# Substitutions in a minibinder against aspartate 1-decarboxylase 2

The target is aspartate 1-decarboxylase 2 from Phyllobacteriaceae.

Target sequence: MRKIVAGKLHGIHVTEANLDYHGSITLDPDHCEEAGILPMEFVEIWNKNSGARISTYVILGERGSRCCILNGAAARTCQPGDQIIVCNSIYLDEAHITSLKPRIVTFDQDNNILDRLSYSVDLDPDGRYCFSILDEADEALAIPALVSGA

Starting binder sequence: MSSFERMKAELIQAIERRLAEVEAEIQTEQDENKRYVYERQANLLRKMLKFLRASTEAQAKEVVRRLIAVLERIRALPPKEAFYQQLMDILRRQ

Predicted complex (target, then binder):
């Protein structure tokens, strides 16, 4: 079993820091679903502004709010307006790494989704790993998808 | 020249010109967030060019449908309205 990145909220903006709650991060359920992040799951949080790195668990806020709230001790490492990275992991048998397709979601300054990306790991003819980042255009504009079964 | 080949040539010319403009913005933009948006626009434009260059007249309806769908993605990134309208005008005339 290997610890593999499973989902990522990249560059989401902290909307509130609340020292008076239990340590957690409150996230919009819509954003969690886009990245495959579960409630009560532990996540790694990297603050792009301060360089701080912490781990805490996810609780759900109001759907559609675009909230990103650091609670308790986690709030000491962030302030409203900071850009952070929220990343979860999965323990995976390495035989399945080519099927995982981790989802990465990026954000504008109002926490609207800007890009939906995925990491793709494939094997070349020599059995070596190849890594790529795919976006929505890669599926929509793929030439093989135009010619069915090509 | 078929109407598809005329449309394809017009689209490629417009996209190549816009890509050159966006690439120039990337070289000079110092705001990390704005530069990222330009880079995403450039990536989409390059993918549209690759798609068009590989397309054939037999695929015309599907090409138009897919390009319209991708143009909605460009509008979700801070759009250049004149460019978006230029492409939509070309696609809708065909």
């Amino acid at each position: 079993m290997r610890k593999i990145v499973a989902g990522k909220l990249h560059g989401i903006h902290v909307t509130e820091a609340n020292l008076d709650y239990h340590g957690s991060i409150t996230l919009d359920p819509d954003h969690c679903e886009e990245a495959g992040i579960l409630p009560m799951e532990f996540v790694e949080i990297w603050n792009k502004n301060s360089g701080a790195r912490i781990s805490t668990y996810v609780i759900l806020g109001e759907r559609g709010s675009r909230c990103c709230i650091l609670n308790g001790a986690a709030a000491r490492t962030c302030q409203p307006g900071d850009q952070i990275i929220v990343c979860n992991s999965i323990y995976l048998d390495e035989a399945h790494i080519t099927s995982l397709k981790p989802r990465i979601v990026t954000f504008d300054q109002d926490n609207n989704i800007l890009d939906r990306l995925s990491y793709s790991v494939d094997l070349d003819p020599d059995g070596r790993y190849c890594f790529s980042i795919l976006d929505e255009a890669d599926e929509a504009l793929a030439i093989p998808a135009l010619v069915s079964g090509a | 020249m078929s109407s598809f080949e005329r449309m394809k040539a017009e689209l490629i010319q417009a996209i190549e010109r816009r890509l050159a403009e966006v690439e120039a913005e990337i070289q000079t933009e110092q705001d990390e967030n704005k530069r990222y948006v330009y880079e995403r626009q450039a990536n989409l434009l390059r993918k549209m060019l690759k798609f068009l260059r590989a397309s054939t007249e037999a695929q015309a309806k599907e090409v138009v449908r897919r390009l319209i769908a991708v143009l909605e993605r460009i509008r979700a990134l801070p759009p250049k309205e004149a460019f978006y309208q230029q492409l939509m005008d070309i696609l809708r005339r065909q």

All structures and binding effects described here are computed predictions, not measurements.

## R66W

Adding R66W to the binder should make binding weaker. In the starting design, R66 on helix 3 hydrogen-bonds to the backbone of target A140 and A145 and lies against target A145 and L146. The mutant has no reliable placement on the target. A rigid indole probably cannot replace arginine's flexible reach and multiple hydrogen-bond donors. The starting design remains the template, the best design so far, on which each mutant is built.

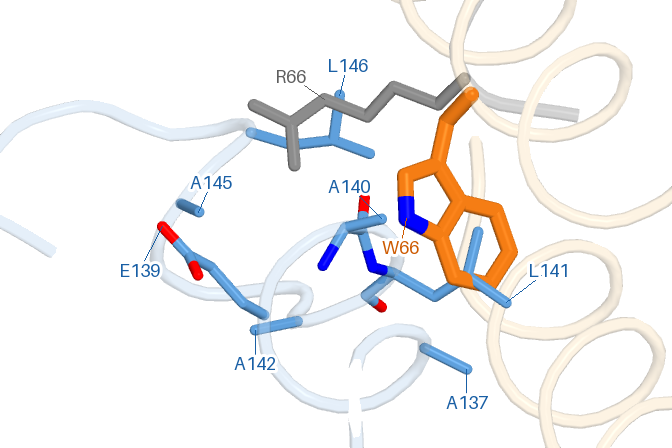
R66W laid onto the earlier pose, with the old side chain gray, the new one orange and target residues, including A140, A145 and L146, blue. Each close-up shows one of several predicted models, with close polar atoms joined by dashes; only those that persist from model to model count as bonds in the text.

## S3A+T56V+P78F

Applied to this binder, S3A+T56V+P78F is predicted to be detrimental to binding. Binder S3 in helix 1 and the loop residues T56 and P78 make no lasting target contact, yet the mutant's binding mode is uncertain. The contacts do not explain this loss, and the template stays.

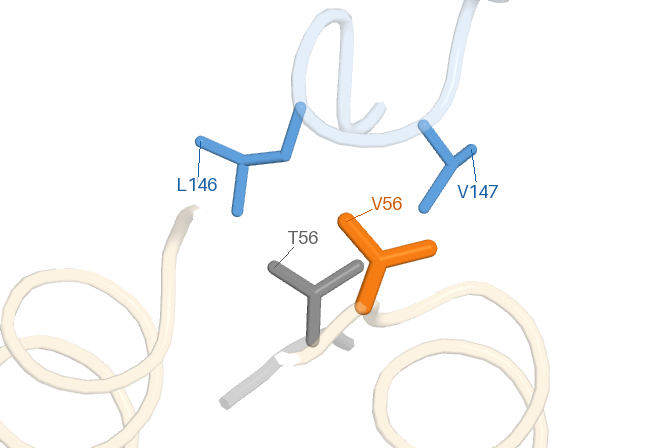
T56V near target L146 and V147.

## L44V+K47R+R66K

Modelled binding for L44V+K47R+R66K seems weaker than for the template. On binder helix 2, L44 grazes target A137 and K47 forms salt bridges with target D135 and D138. The mutant keeps its charges but cannot be placed with confidence. Lysine may fail to reproduce the hydrogen bonds from binder R66 to the target backbone, although no substitution is isolated here. None is kept.

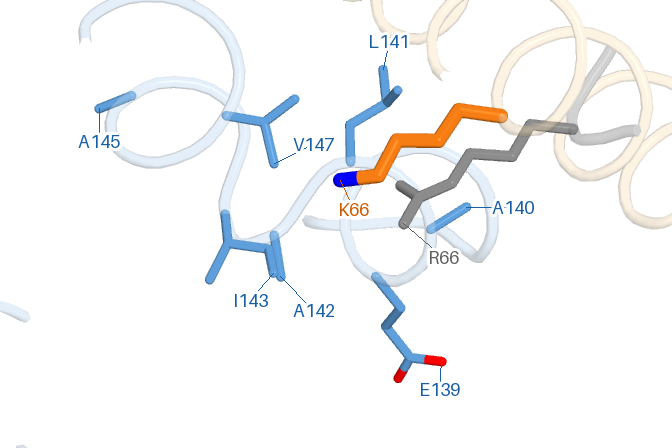
R66K beside target A140, A142 and A145.

## R66Q+R73K

R66Q+R73K is worth a look, because it is predicted to impair binding. Binder R73, on helix 3 with R66, forms a salt bridge with target E136 while sitting near the like charge of target R116. Both arginines give way to shorter side chains, and no dependable complex emerges. Lost reach or hydrogen bonding at either site could be responsible. The template is unchanged.

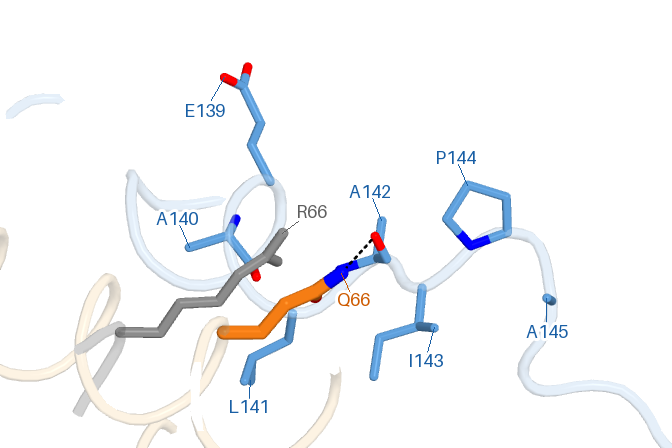
R66Q beside target A140, L141 and A145.

## N33Q+Y36S+M48K

The computed interface of N33Q+Y36S+M48K is likely worse than the template's. On binder helix 2, Y36 rests on target L114 and hydrogen-bonds to target D115, while N33 and M48 only brush target Q83 and L141, respectively. Where the mutant sits is unclear. Removing the ring or bringing a charge near a target leucine could each be costly, and the set is dropped.

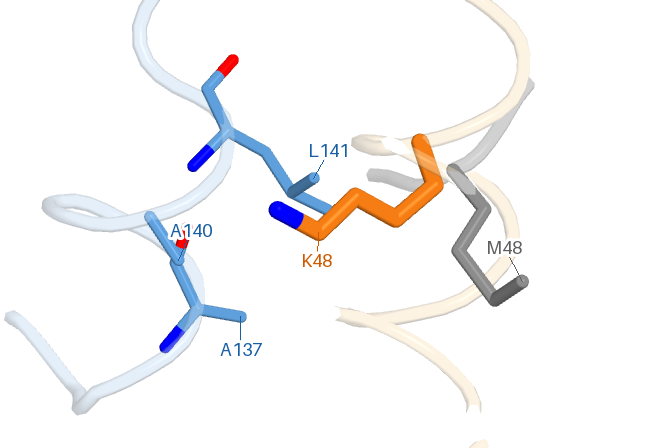
M48K laid onto the earlier pose, near target A137, A140 and L141.

## A54E+A69F+I74Y

Adding A54E+A69F+I74Y is expected to make binding tighter. Binder A69 on helix 3 and I74 in the following loop have no stable target partners. Their replacements do: F69 lies against target A140, while Y74 rests on target A137 and hydrogen-bonds to its backbone and to target D135. On binder helix 2, A54E gives up packing against target I143, and Y36 loses its hydrogen bond to target D115.

The rings plausibly fill space over the small target alanines, with tyrosine adding a hydroxyl suited to the acidic surroundings, but this mutant cannot apportion the credit. All three substitutions enter the template.

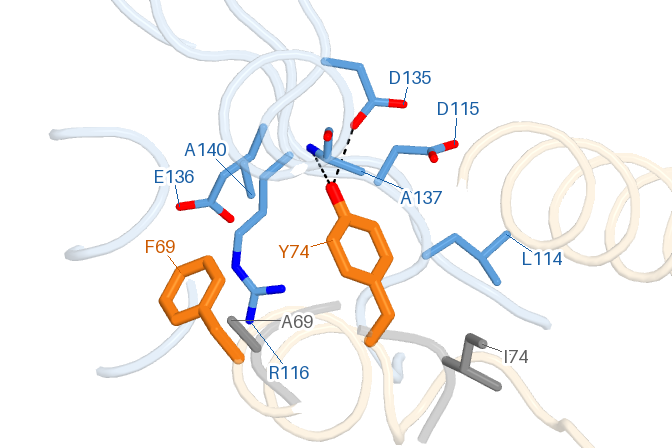
I74Y and A69F, with the old binder laid onto the new pose, near target D135, A137 and A140.

## E54A+Y74L

Applied to the new template, E54A+Y74L is predicted to harm binding. The restored binder A54 only skims target I143. Binder L74 just reaches target E136 and A137, without the hydrogen bonds or close packing of Y74. Losing the tyrosine is the likelier cause, although two positions change together. The template keeps E54 and Y74.

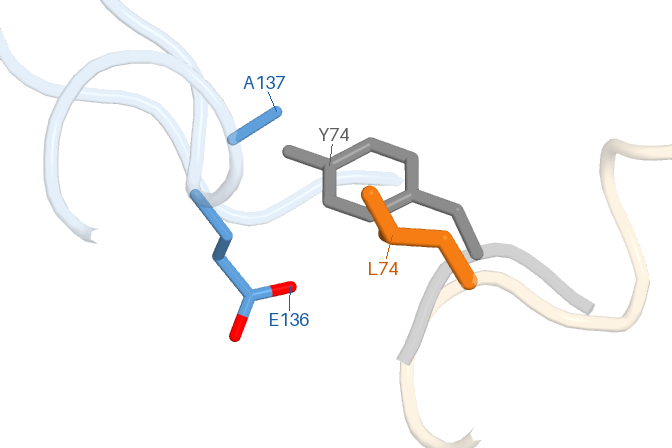
Y74L, with the old binder laid onto the new pose, beside target E136 and A137.

## E62A+P78F

Predicted binding for E62A+P78F seems far stronger than for the template. Neither binder position 62 on helix 3 nor loop position 78 holds a persistent target contact in the template or the mutant. Elsewhere, binder F51 gains packing against target A142, and binder K47 loses its packing against target D138.

These contacts hardly explain so large a gain. Removing a negative charge may help against an acidic target, and alanine favors a helix. P78F also belongs to the unfavorable S3A+T56V+P78F, so its own effect is unresolved. Both substitutions are carried forward.

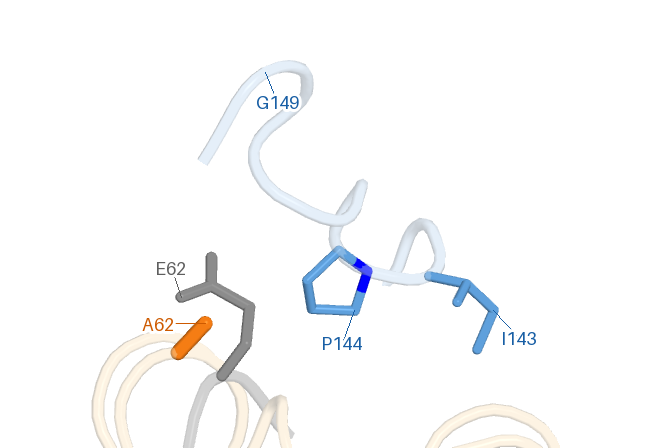
E62A with target I143, P144 and G149.

## R40K

R40K is worth a look, because it greatly improves predicted binding. On binder helix 2, R40 forms salt bridges with target D115 and D135. K40 pairs only with target D115 and also packs against it. Binder Y36 and Y74 gain packing against target L114, and Y74 against target R116 as well. Hydrogen bonds from binder Y74 to target D135 and from binder Q59 to the backbone of target P144 disappear, as does a contact between binder E54 and target I143.

This single substitution earns the credit and joins the template. The shorter lysine may let the binder settle more snugly against the target strand from L114 to R116, outweighing the lost salt bridge.

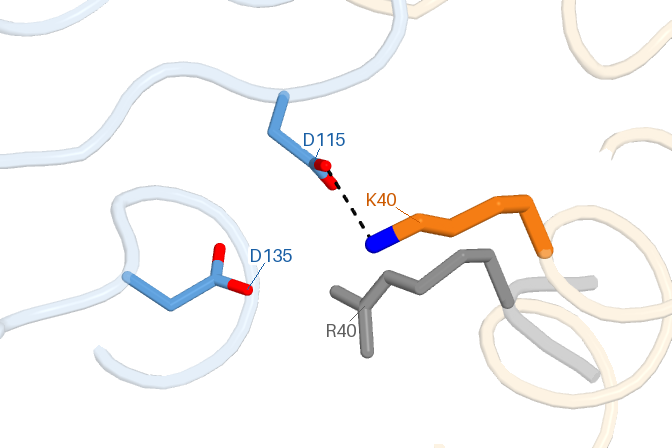
R40K with target D115 and D135.

## L44W+E54M+Q59V

The modelled interface of L44W+E54M+Q59V is likely far worse than the template's. On binder helix 2, L44 lightly contacts target A137 and L141, and E54 has no regular partner. Binder loop residue Q59 grazes target I143, A145 and L146. The mutant finds no convincing position. Tryptophan may be too bulky for the space over target A137, though the other substitutions could contribute. The template stands.

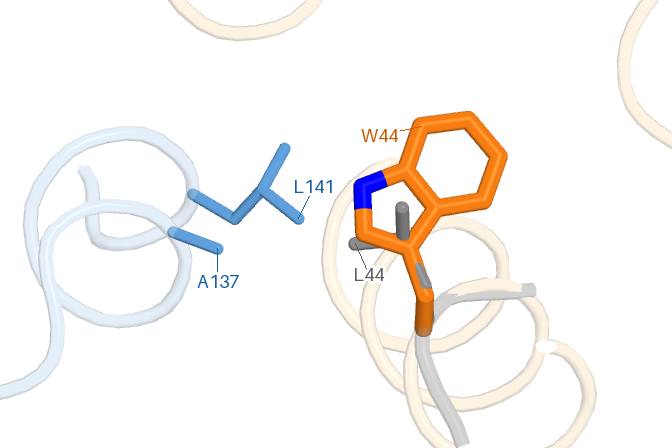
L44W laid onto the earlier pose, beside target A137 and L141.

## K47R+S55H+Q59W

Adding K47R+S55H+Q59W is expected to make binding much weaker. Binder R47 preserves the salt bridges to target D135 and D138. In the binder loop, H55 gains packing and a hydrogen bond to the backbone at target I143, and W59 turns glancing contacts into packing against target I143, A145 and L146, also reaching target S148.

However, binder N33 leaves target Q109, and binder Y74 trades packing against target R116 and a hydrogen bond to target E136 for a bond to the backbone of target A137. New contacts at one end may compromise the fit at the other. The set is discarded.

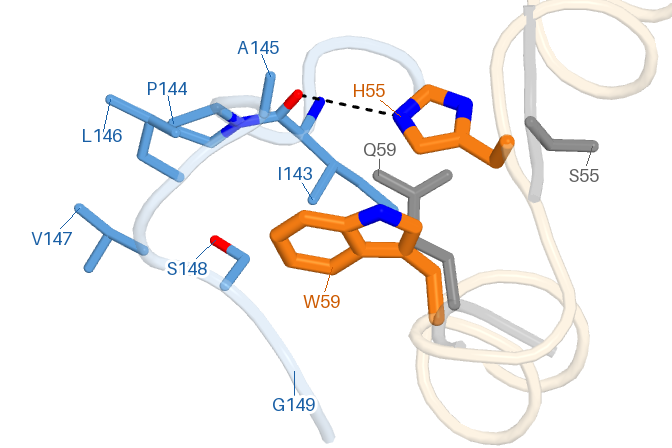
Q59W and S55H near target I143, A145, L146 and S148.

## Y36N+M48I+L77V

Applied to the template, Y36N+M48I+L77V is predicted to be strongly detrimental. Binder Y36 and loop residue L77 both cover target L114, and their smaller replacements lose contact. Binder I48, like M48, only brushes target L141. The binder shifts, and its N33, V37 and K40 lose packing against target Q109, L114 and D115, respectively. Enclosing the target leucine probably takes large nonpolar surfaces. The template is retained.

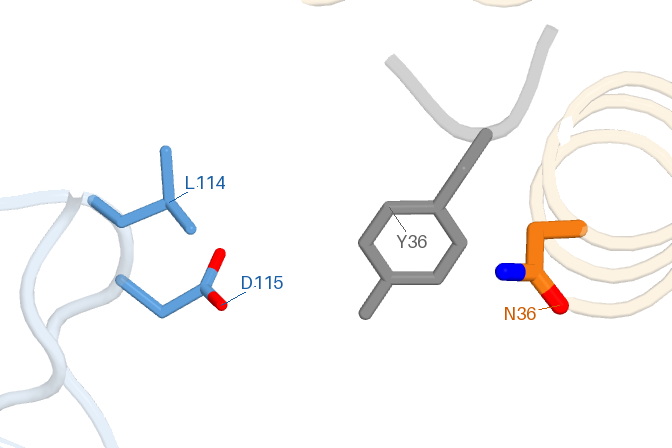
Y36N beside target L114 and D115.

## F69A

Computed binding for F69A seems far weaker than for the template. The binder's F69 ring lies across target E136 and A140, which alanine cannot reach. The binder moves, gaining hydrogen bonds to target D115, D135 and the L114 backbone, while its N33, V37 and K40 lose packing. This isolated reversal suggests that the ring sets the binder's overall position, and the new polar contacts do not compensate. F69 stays.

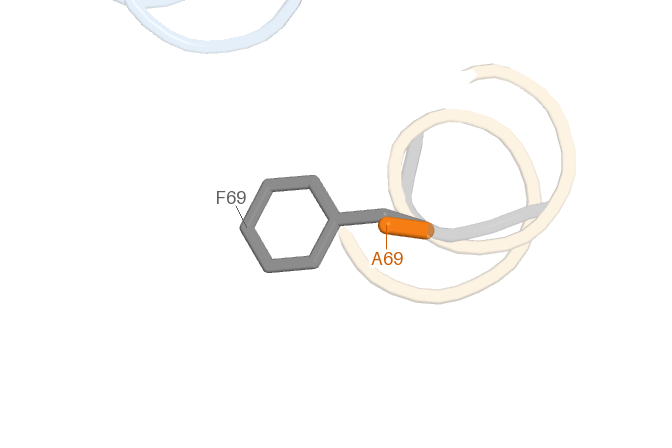
F69A, with the old binder laid onto the new pose and no target residue close enough to draw.

## K61S

K61S is worth a look, because it sharply impairs predicted binding. Neither side chain at this helix 3 position holds onto the target. Even so, binder N33, Y36 and F51 lose packing against target Q109, L114 and I143, respectively, while binder Y74 gains a hydrogen bond to the backbone of target A137. Local contacts offer no explanation; an indirect effect on fold or net charge is possible. K61 is kept.

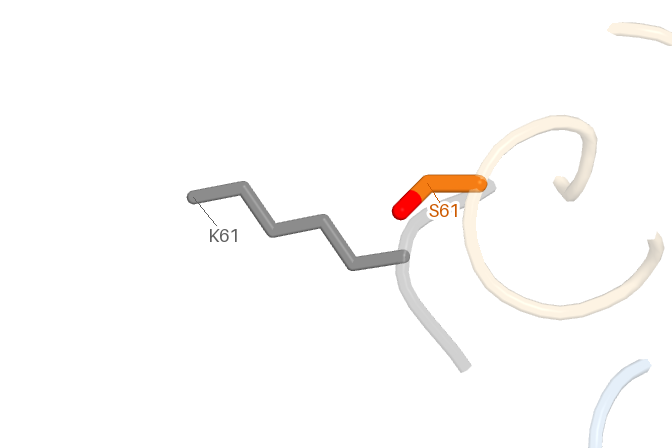
K61S, with no target residue near enough to draw.

## E54Y+R73Q

The predicted interface of E54Y+R73Q is likely much poorer than the template's. Binder R73 now forms salt bridges with target E34 and E136, and meets target R116 through packing and a backbone hydrogen bond despite their like charges. Binder E54 has no lasting partner. The mutant's placement is unreliable, plausibly because neutral glutamine cannot keep the salt bridges, though E54Y may share the blame. Neither is adopted.

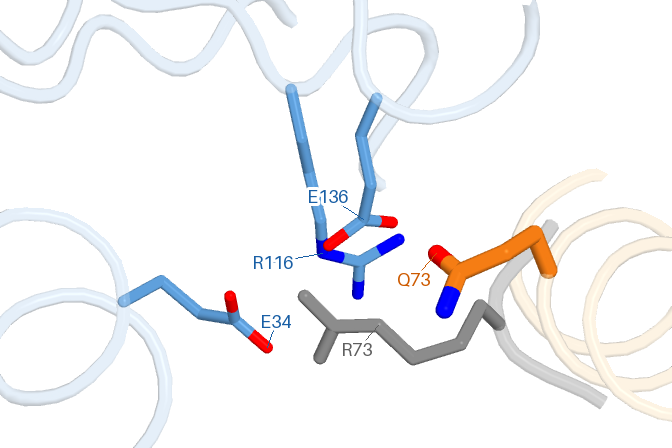
R73Q laid onto the earlier pose, among target E34, R116 and E136.

## D31R+Y36M+F51H

Adding D31R+Y36M+F51H should make modelled binding far weaker. Binder loop residue D31 only grazes target Q109, whereas on helix 2, Y36 covers target L114 and F51 covers target L141 and I143. No well-defined complex results. Methionine lacks the flat ring and histidine is more polar than phenylalanine, so both hydrophobic patches may suffer at once. The template does not change.

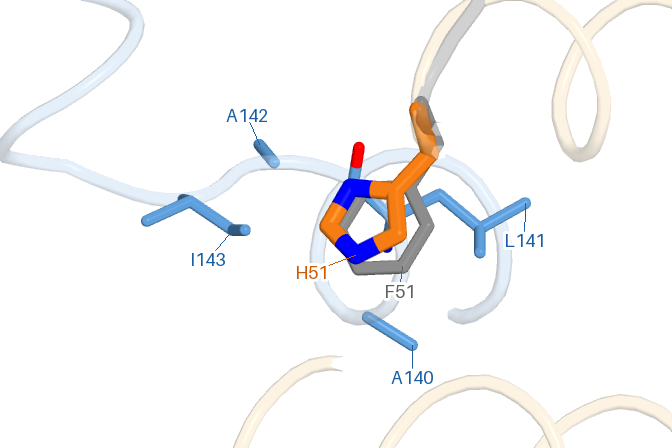
F51H laid onto the earlier pose, near target L141 and I143.

## R66M+F69H+R73E

Applied to this binder, R66M+F69H+R73E is predicted to be highly detrimental. In the template, R66 rests on target A140 and hydrogen-bonds to the backbone of target A142. Methionine cannot donate that bond, histidine makes the ring at binder position 69 more polar, and binder E73 would face the negative charges of target E34 and E136. Any of these could explain why the mutant has no trustworthy placement, and none is kept.

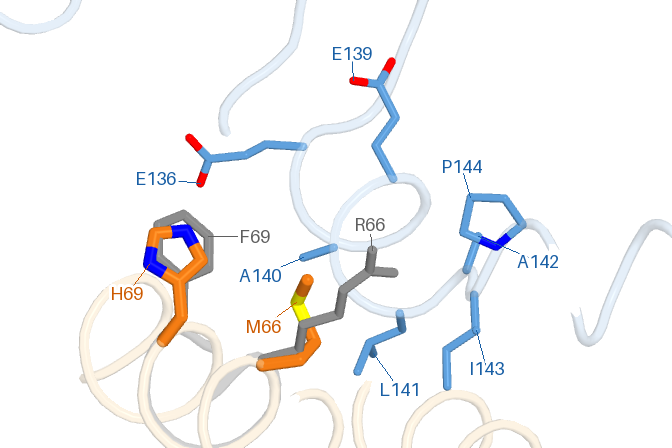
R66M and F69H laid onto the earlier pose, near target E136, A140 and A142.

## What this target wants from a binder

The best design carries R40K+A54E+E62A+A69F+I74Y+P78F. It is predicted to bind far better than the starting design, with a confidently modelled interface.

Final binder sequence: MSSFERMKAELIQAIERRLAEVEAEIQTEQDENKRYVYEKQANLLRKMLKFLRESTEAQAKAVVRRLIFVLERYRALFPKEAFYQQLMDILRRQ

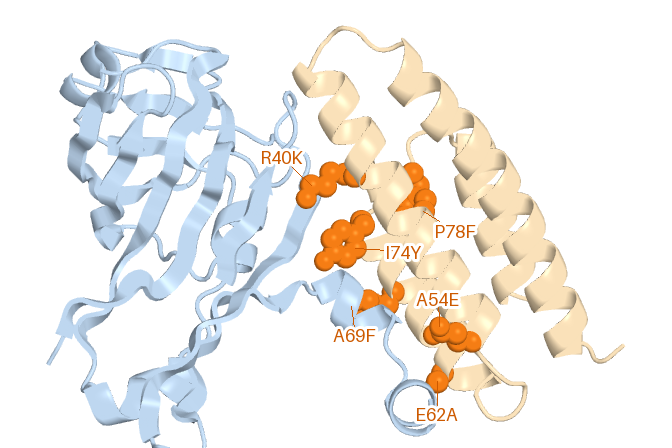
The whole final complex, with the target pale blue, the binder pale orange and side chains that differ from the start as orange spheres.

The predictions favor nonpolar cover over two patches: binder Y36, V37, Y74 and L77 around target L114, and binder F51 and V70 at target L141, with F51 also on target I143. Between them they favor aromatic rings, with binder F69 over target E136 and A140, and binder Y74 packing against target A137 and hydrogen-bonding to target E136.

They also favor particular positive side chains on the binder: lysine at 40 for target D115, K47 for target D135 and D138, R73 for target E34 and E136, and R66 for the backbone of target A142. Away from the contacts, they favor keeping binder K61 and the A62 and F78 pair. Single substitutions support K40, K61, R66 and F69, while the other preferences rest on grouped substitutions or modelled contacts.

The predictions disfavor shrinking the binder's interface rings or making them more polar, replacing R66 or R73, and possibly adding bulk at positions 44, 55 and 59. Extra contacts alone do not assure a predicted gain, especially when packing along target Q109 to R116 is lost in exchange.